The target is thioredoxin from a Clostridiales bacterium.

Target sequence: MLKHLEREDNLGEIKKGKKVLVDYFATWCMPCKMLSPILEEVAEADKEVTIVKVDIDEFEQEAVMAGIRSVPTLVYYKDGKEAKRVSGVHTKEEILEIINKY

Starting binder sequence: GEEELRREARRVVKELNERLSRYLQKGGELTEEEFDEAHREVLEFLREKGLSVDKVEVLYRRMKERIKEKGGPYEPFFQYVLIVKILIREEILQ

Every structure and every change in binding described here is a computational prediction, not an experimental observation.

## R10L and L24M

What happens when the binder's first helix takes R10L and L24M? The mutant is predicted to bind far more weakly than the starting design, which remains the incumbent. M24 rests against the target's W28 as leucine did, but uncharged L10 cannot keep the salt bridge to the target's E58. That loss is a plausible cause, though the methionine may contribute.

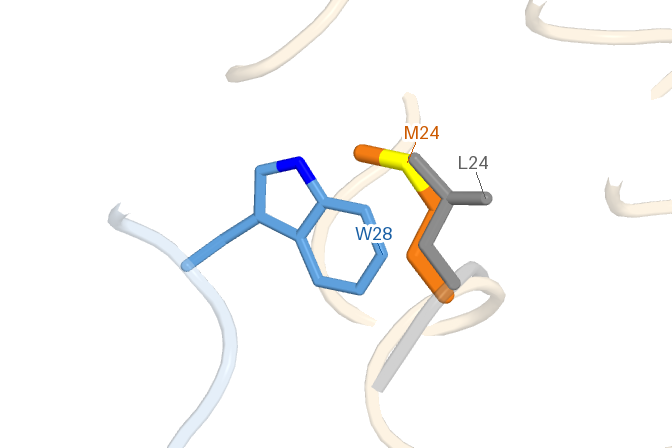
L24M beside the target's W28, with the old side chain in gray, the new one in orange and target residues in blue. Only one of the repeated predictions is pictured each time, with dashes for its possible hydrogen bonds; the text goes by what most predictions agree on, which may be fewer bonds.

## R89S

How does R89S, in the binder's fourth helix, fare? It ranks lower. Arginine hydrogen-bonds to the backbone of the target's D57 and forms a salt bridge with its E60. Serine makes no lasting contact, presumably because it has neither the reach nor the charge for this acidic patch.

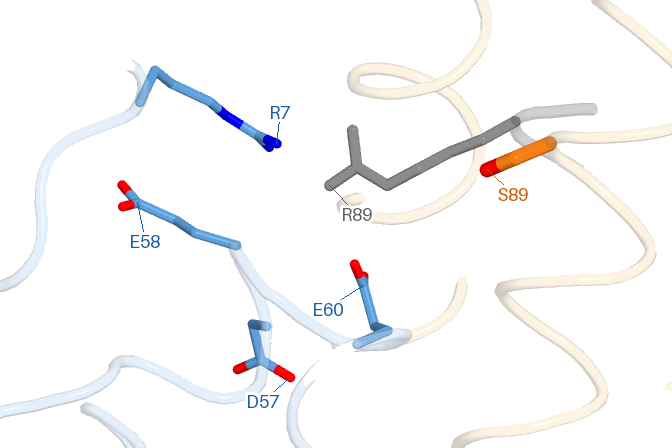
R89S with the target's R7, D57, E58 and E60.

## E75L and I86A

What about E75L and I86A, both in helix 4? The pair is predicted to be deleterious. L75 gives up the glutamate's contact with the target's R69. I86 lay against the target's E60, Q61 and V64, whereas the small A86 only grazes E60. Contacts shift elsewhere too, with the binder's Q25 losing its hydrogen bond to the target's W28 backbone, so neither mutation can be singled out.

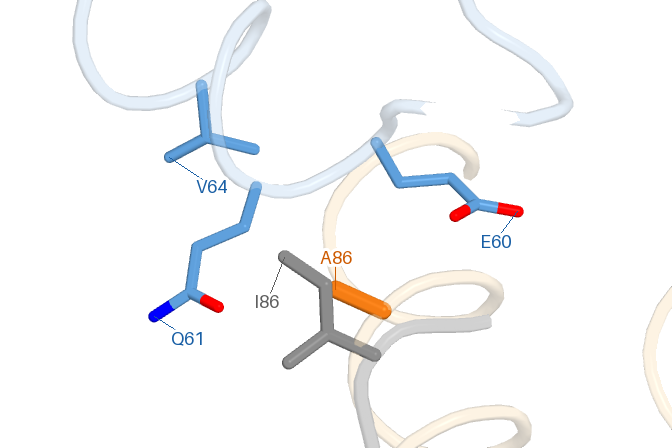
I86A with the target's E60, Q61 and V64.

## L24V and Q25G

Do the helix 1 neighbors L24V and Q25G help or hurt? This mutant is expected to be a much weaker binder. V24 still meets the target's W28, but G25 loses the hydrogen bond to that residue's backbone, and the binder's N17 loses its own to the target's D57. Glycine and valine also favor helices less than the residues they replace, which may add to the cost.

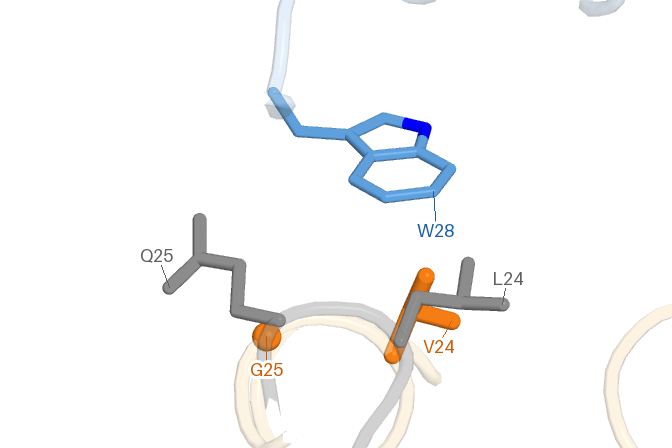
L24V and Q25G beside the target's W28.

## L24Q and L82N

What follows from L24Q in helix 1 and L82N in helix 4? The mutant ranks far lower and cannot be placed reliably on the target. In the incumbent, L24 touches the target's W28, and L82 sits against its I56, E60 and V64. These largely nonpolar surfaces probably suit leucine better than an amide, which needs hydrogen-bond partners when buried.

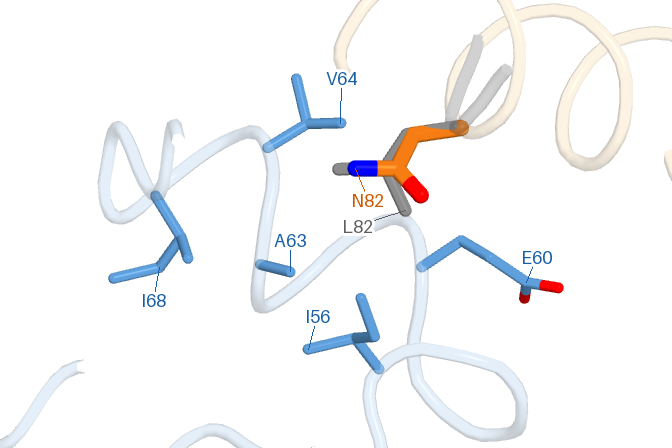
L82N with the target's I56, E60, A63, V64 and I68.

## K85R

Does swapping one positive side chain for another, K85R in helix 4, matter? It is predicted to be strongly deleterious. Lysine forms a salt bridge with the target's D57 and leans on its E60. Arginine bridges to both, while the binder's L82 loses touch with E60. The bulkier group may crowd the site, but the contacts do not explain so large a drop.

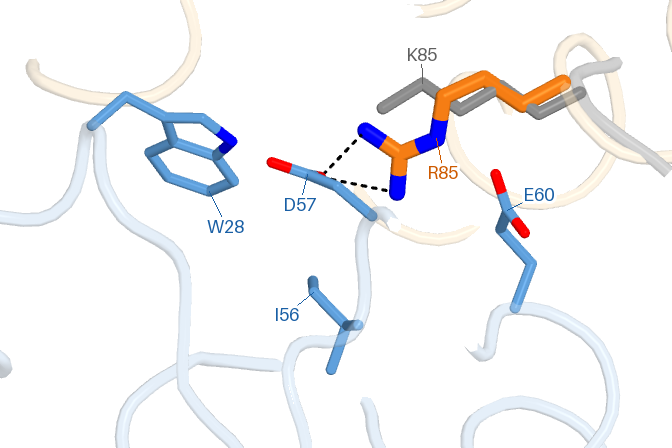
K85R with the target's W28, I56, D57 and E60.

## N17P and L24T

How does helix 1 respond to N17P and L24T? The mutant is predicted to bind more weakly, and it adopts a different pose. P17 lies against the target's W28 in place of asparagine's hydrogen bond to D57, and T24 only brushes the target's W28 and M30. Proline lacks the backbone NH that a helix relies on, so distortion may play a part.

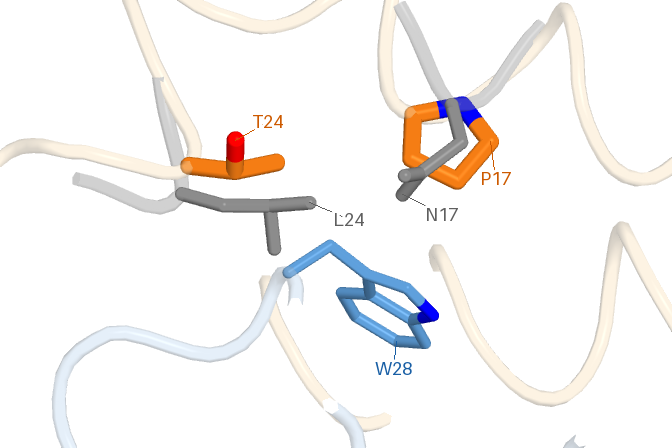
L24T and N17P near the target's W28, with the old binder laid onto the new pose.

## K70E and G72K

What comes of K70E in helix 3 and G72K in the following loop? The mutant is expected to be a stronger binder and becomes the incumbent. K70 held a positive charge near the target's R69, also positive. E70 forms a salt bridge with that arginine, and the binder's E75 now does too. Position 72 stays clear of the target, so turning repulsion into attraction is the likelier explanation, although the two mutations are not tested separately.

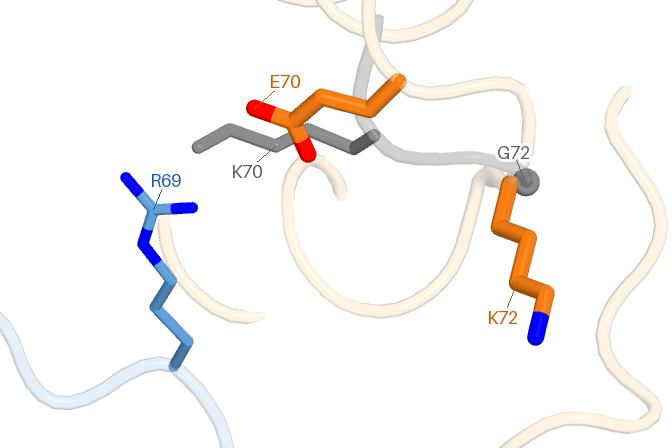
K70E and G72K with the target's R69.

## R66Q and F78Y

Where do R66Q in helix 3 and F78Y in helix 4 leave the design? It ranks far lower, with no dependable binding pose. In the incumbent, R66 is another positive charge near the target's R69, while F78 nestles among the target's I56, I68, R69, S70 and V71. Removing a like charge seems harmless, so suspicion falls on tyrosine's hydroxyl, which may not fit this largely nonpolar pocket.

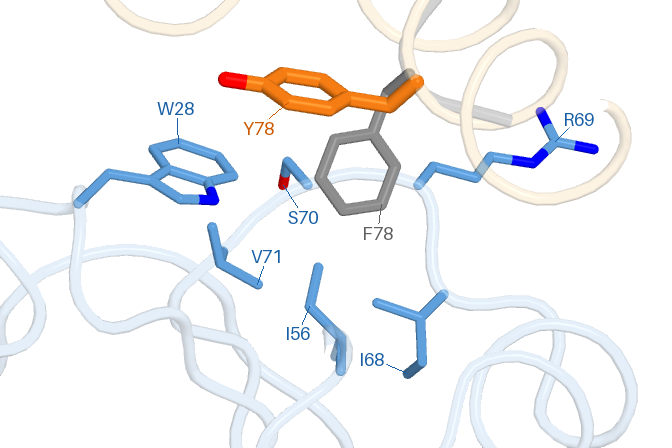
F78Y with the target's W28, I56, I68, R69, S70 and V71, the mutant laid onto the earlier design's pose.

## R6K and F78S

And R6K, in helix 1, together with F78S? Binding is predicted to be far weaker, and the binder's position is again uncertain. R6 only skims the target's R7, and lysine keeps its charge. Serine, by contrast, removes the whole ring that fills the pocket by the target's I56, I68 and V71, probably the greater loss.

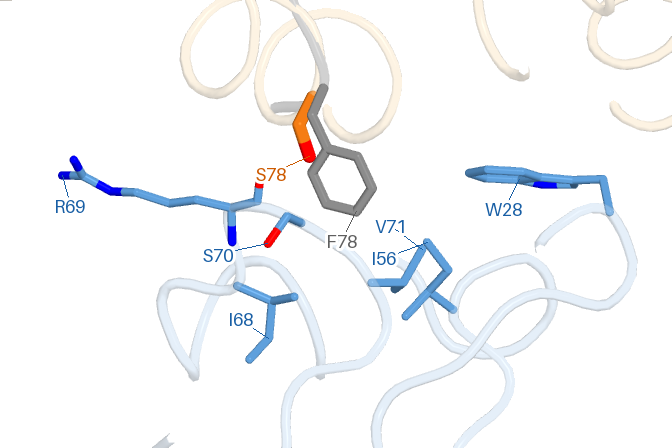
F78S with the target's W28, I56, I68, R69, S70 and V71, the mutant laid onto the earlier design's pose.

## Q25F and F78K

What is the effect of combining Q25F with F78K? The combination is predicted to be strongly deleterious. Q25 touches the target's W28 only lightly in this incumbent, and F25 finds no stable partner. The binder takes a different pose, with K78 out of phenylalanine's pocket, lying against W28 and forming a salt bridge with the target's D57. That new pairing does not appear to repay the lost packing.

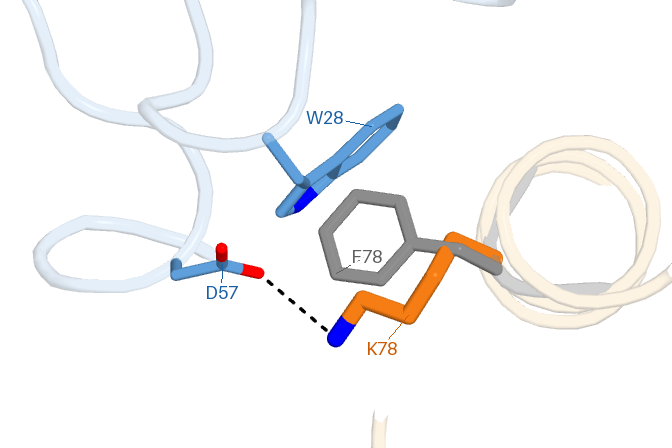
F78K with the target's W28 and D57, the old binder laid onto the new pose.

## N17Y and R89H

How do two aromatic side chains, from N17Y and R89H, fare? The mutant is expected to be a far weaker binder. Y17 trades the hydrogen bond with the target's D57 for contact with its W28. H89, shorter than arginine and mostly uncharged, loses the bond to the D57 backbone and hardly reaches the target's E60. A new hydrogen bond from the binder's Q79 to the target's I68 backbone apparently cannot compensate.

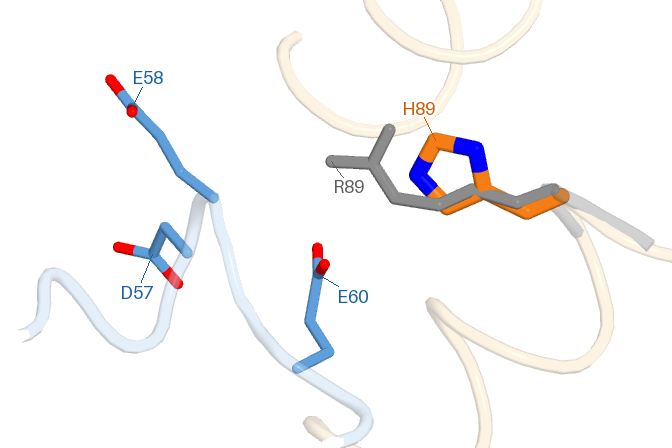
R89H with the target's D57, E58 and E60.

## F78R

What does F78R do on its own? It ranks far lower. As with lysine, the pose changes, and R78 lies against the target's W28 and pairs with its D57. This mutation isolates position 78, and the failures of tyrosine, serine and lysine fit the same inference: the pocket prefers a wholly nonpolar ring.

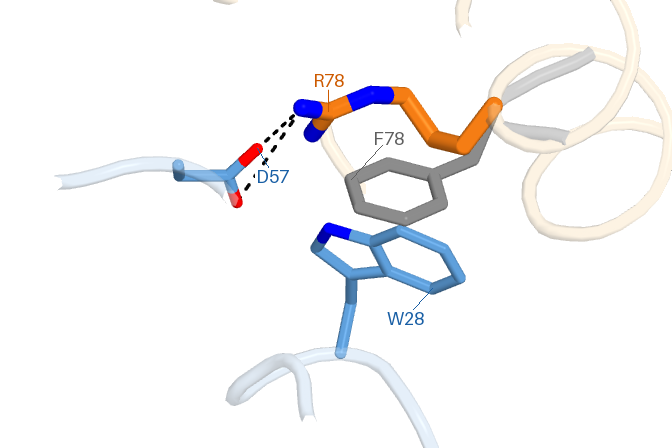
F78R with the target's W28 and D57, the old binder laid onto the new pose.

## R89Y

How does the binder take R89Y alone? It is predicted to bind much more weakly, and no trustworthy pose emerges. Tyrosine can donate a hydrogen bond but cannot replace arginine's salt bridge to the target's E60. Serine, histidine and tyrosine all lack a long, reliably positive side chain, which seems to be what this site needs.

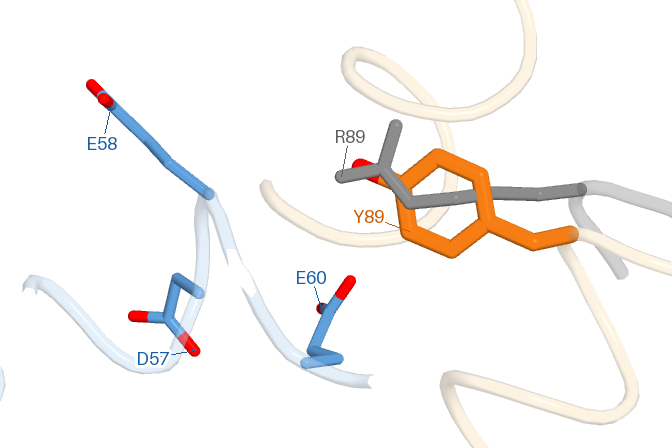
R89Y with the target's D57, E58 and E60.

## I86V

Does removing a single carbon with I86V make a difference? The mutation is predicted to be beneficial and joins the incumbent. V86 keeps contact with the target's E60 and Q61 but releases its V64. The binder's I83 now meets V64 instead, and its L82 reaches the target's A63. A little less bulk may let helix 4 settle more snugly, whereas the earlier alanine may have removed too much.

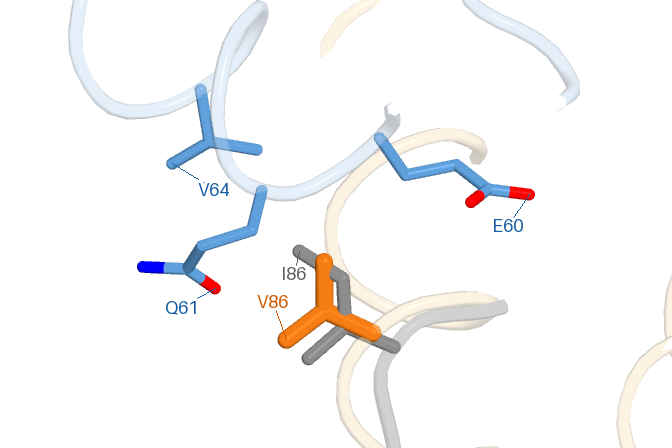
I86V with the target's E60, Q61 and V64.

## R66Q and E90Q

What happens when R66Q is paired with E90Q in helix 4? The pair is predicted to be neutral, and the incumbent stays. Q66 removes a like charge near the target's R69, and the binder's Q79 gains a hydrogen bond to that arginine. Position 90 just brushes the target's Q61 either way. The contacts look favorable and do not explain the lack of gain, but the result points further to F78Y as the cause of the earlier drop with R66Q.

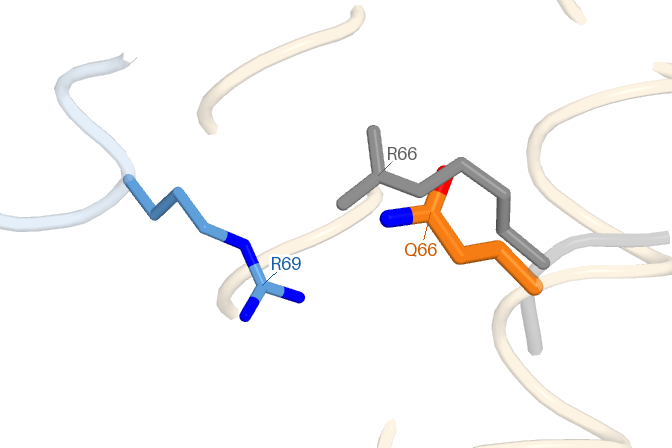
R66Q beside the target's R69.

## L24M and Q79R

What if L24M comes with Q79R in helix 4? The mutant ranks lower. M24 still touches the target's W28. Position 79 shifts its hydrogen bond from the backbone of the target's I68 to that of V64, and now holds a positive charge against the target's R69. The binder's K85 gains a salt bridge to the target's E60, but the R10 bridge to E58 and the N17 bond to D57 disappear. Either mutation could be responsible.

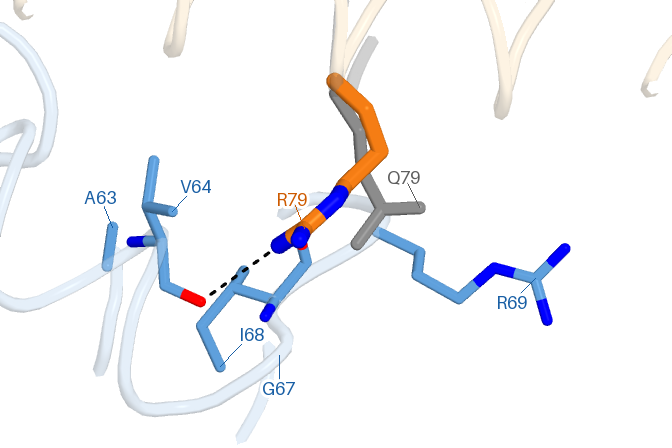
Q79R with the target's A63, V64, G67, I68 and R69.

## E75H and L82Q

How do E75H and L82Q, both in helix 4, compare with the incumbent? The mutant is expected to be a much weaker binder, and its placement is unreliable. Histidine removes the negative charge that paired with the target's R69. Glutamine puts a polar group where leucine lay against the target's I56, E60, A63 and V64. The echo of L82N suggests that position 82 should stay nonpolar, though neither mutant changes it alone.

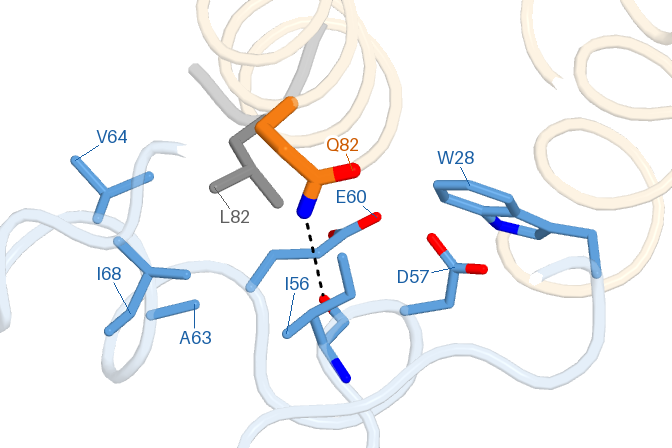
L82Q with the target's W28, I56, D57, E60, A63, V64 and I68.

## V13I and L59I

What do V13I in helix 1 and L59I in helix 3 bring? The mutant is predicted to bind more tightly and becomes the incumbent. V13 only grazed the target's E60, while the longer I13 rests against its D57. The binder's N17 gains contact with the target's W28, although its I83 leaves V64. Position 59 stays off the target, so better filling at 13 is the more direct explanation, but I59 could help through the binder's own fold.

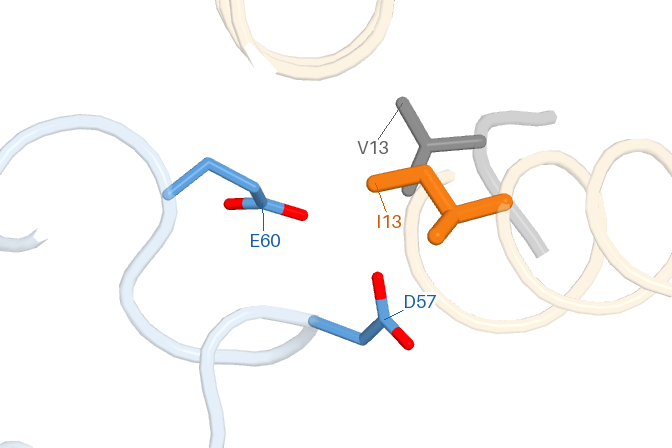
V13I with the target's D57 and E60.

## What this target wants

The best design carries V13I, L59I, K70E, G72K and I86V. It ranks far higher than the starting design, and its interface is predicted with confidence.

Final binder sequence: GEEELRREARRVIKELNERLSRYLQKGGELTEEEFDEAHREVLEFLREKGLSVDKVEVIYRRMKERIKEEGKPYEPFFQYVLIVKVLIREEILQ

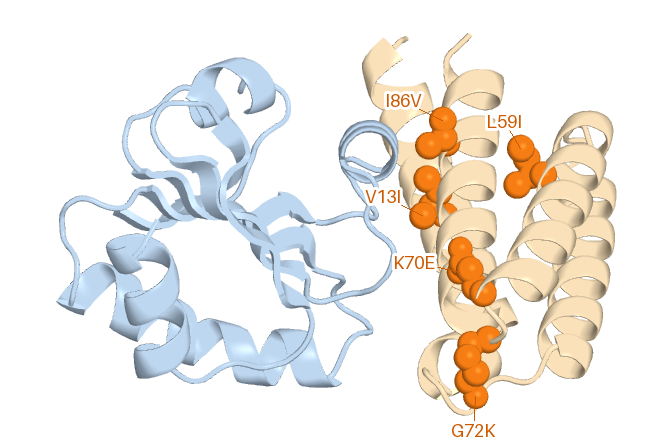
The whole final complex, with the target in pale blue, the binder in pale orange and the side chains that differ from the start as orange spheres.

The predictions favor a nonpolar center on the binder's helix 4: phenylalanine at 78 among the target's W28, I56, I68 and V71, and leucine at 82 against its I56, A63 and V64. Beside these, valine is preferred to isoleucine at 86. On helix 1, the favored design has isoleucine at 13 and keeps leucine at 24 against the target's W28, although neither position is tested alone.

Around that center, the predictions favor complementary charges. The target's acidic D57, E58 and E60 are met by the binder's K85, R10 and R89, respectively, and the target's R69 by the binder's E70 and E75. The binder's N17, Q25 and Q79 add hydrogen bonds to the target's D57, W28 backbone and I68 backbone.

The predictions argue against polar or charged side chains at binder positions 78 and 82, against replacing R89 with an uncharged residue, and against proline or glycine at the helix 1 positions tried. Positive residues at 70 and 79, near the target's R69, also look unfavorable, though R66 is tolerated. Even a conservative swap needs checking, since K85R keeps its charge and adds a salt bridge, yet is predicted to bind far more weakly.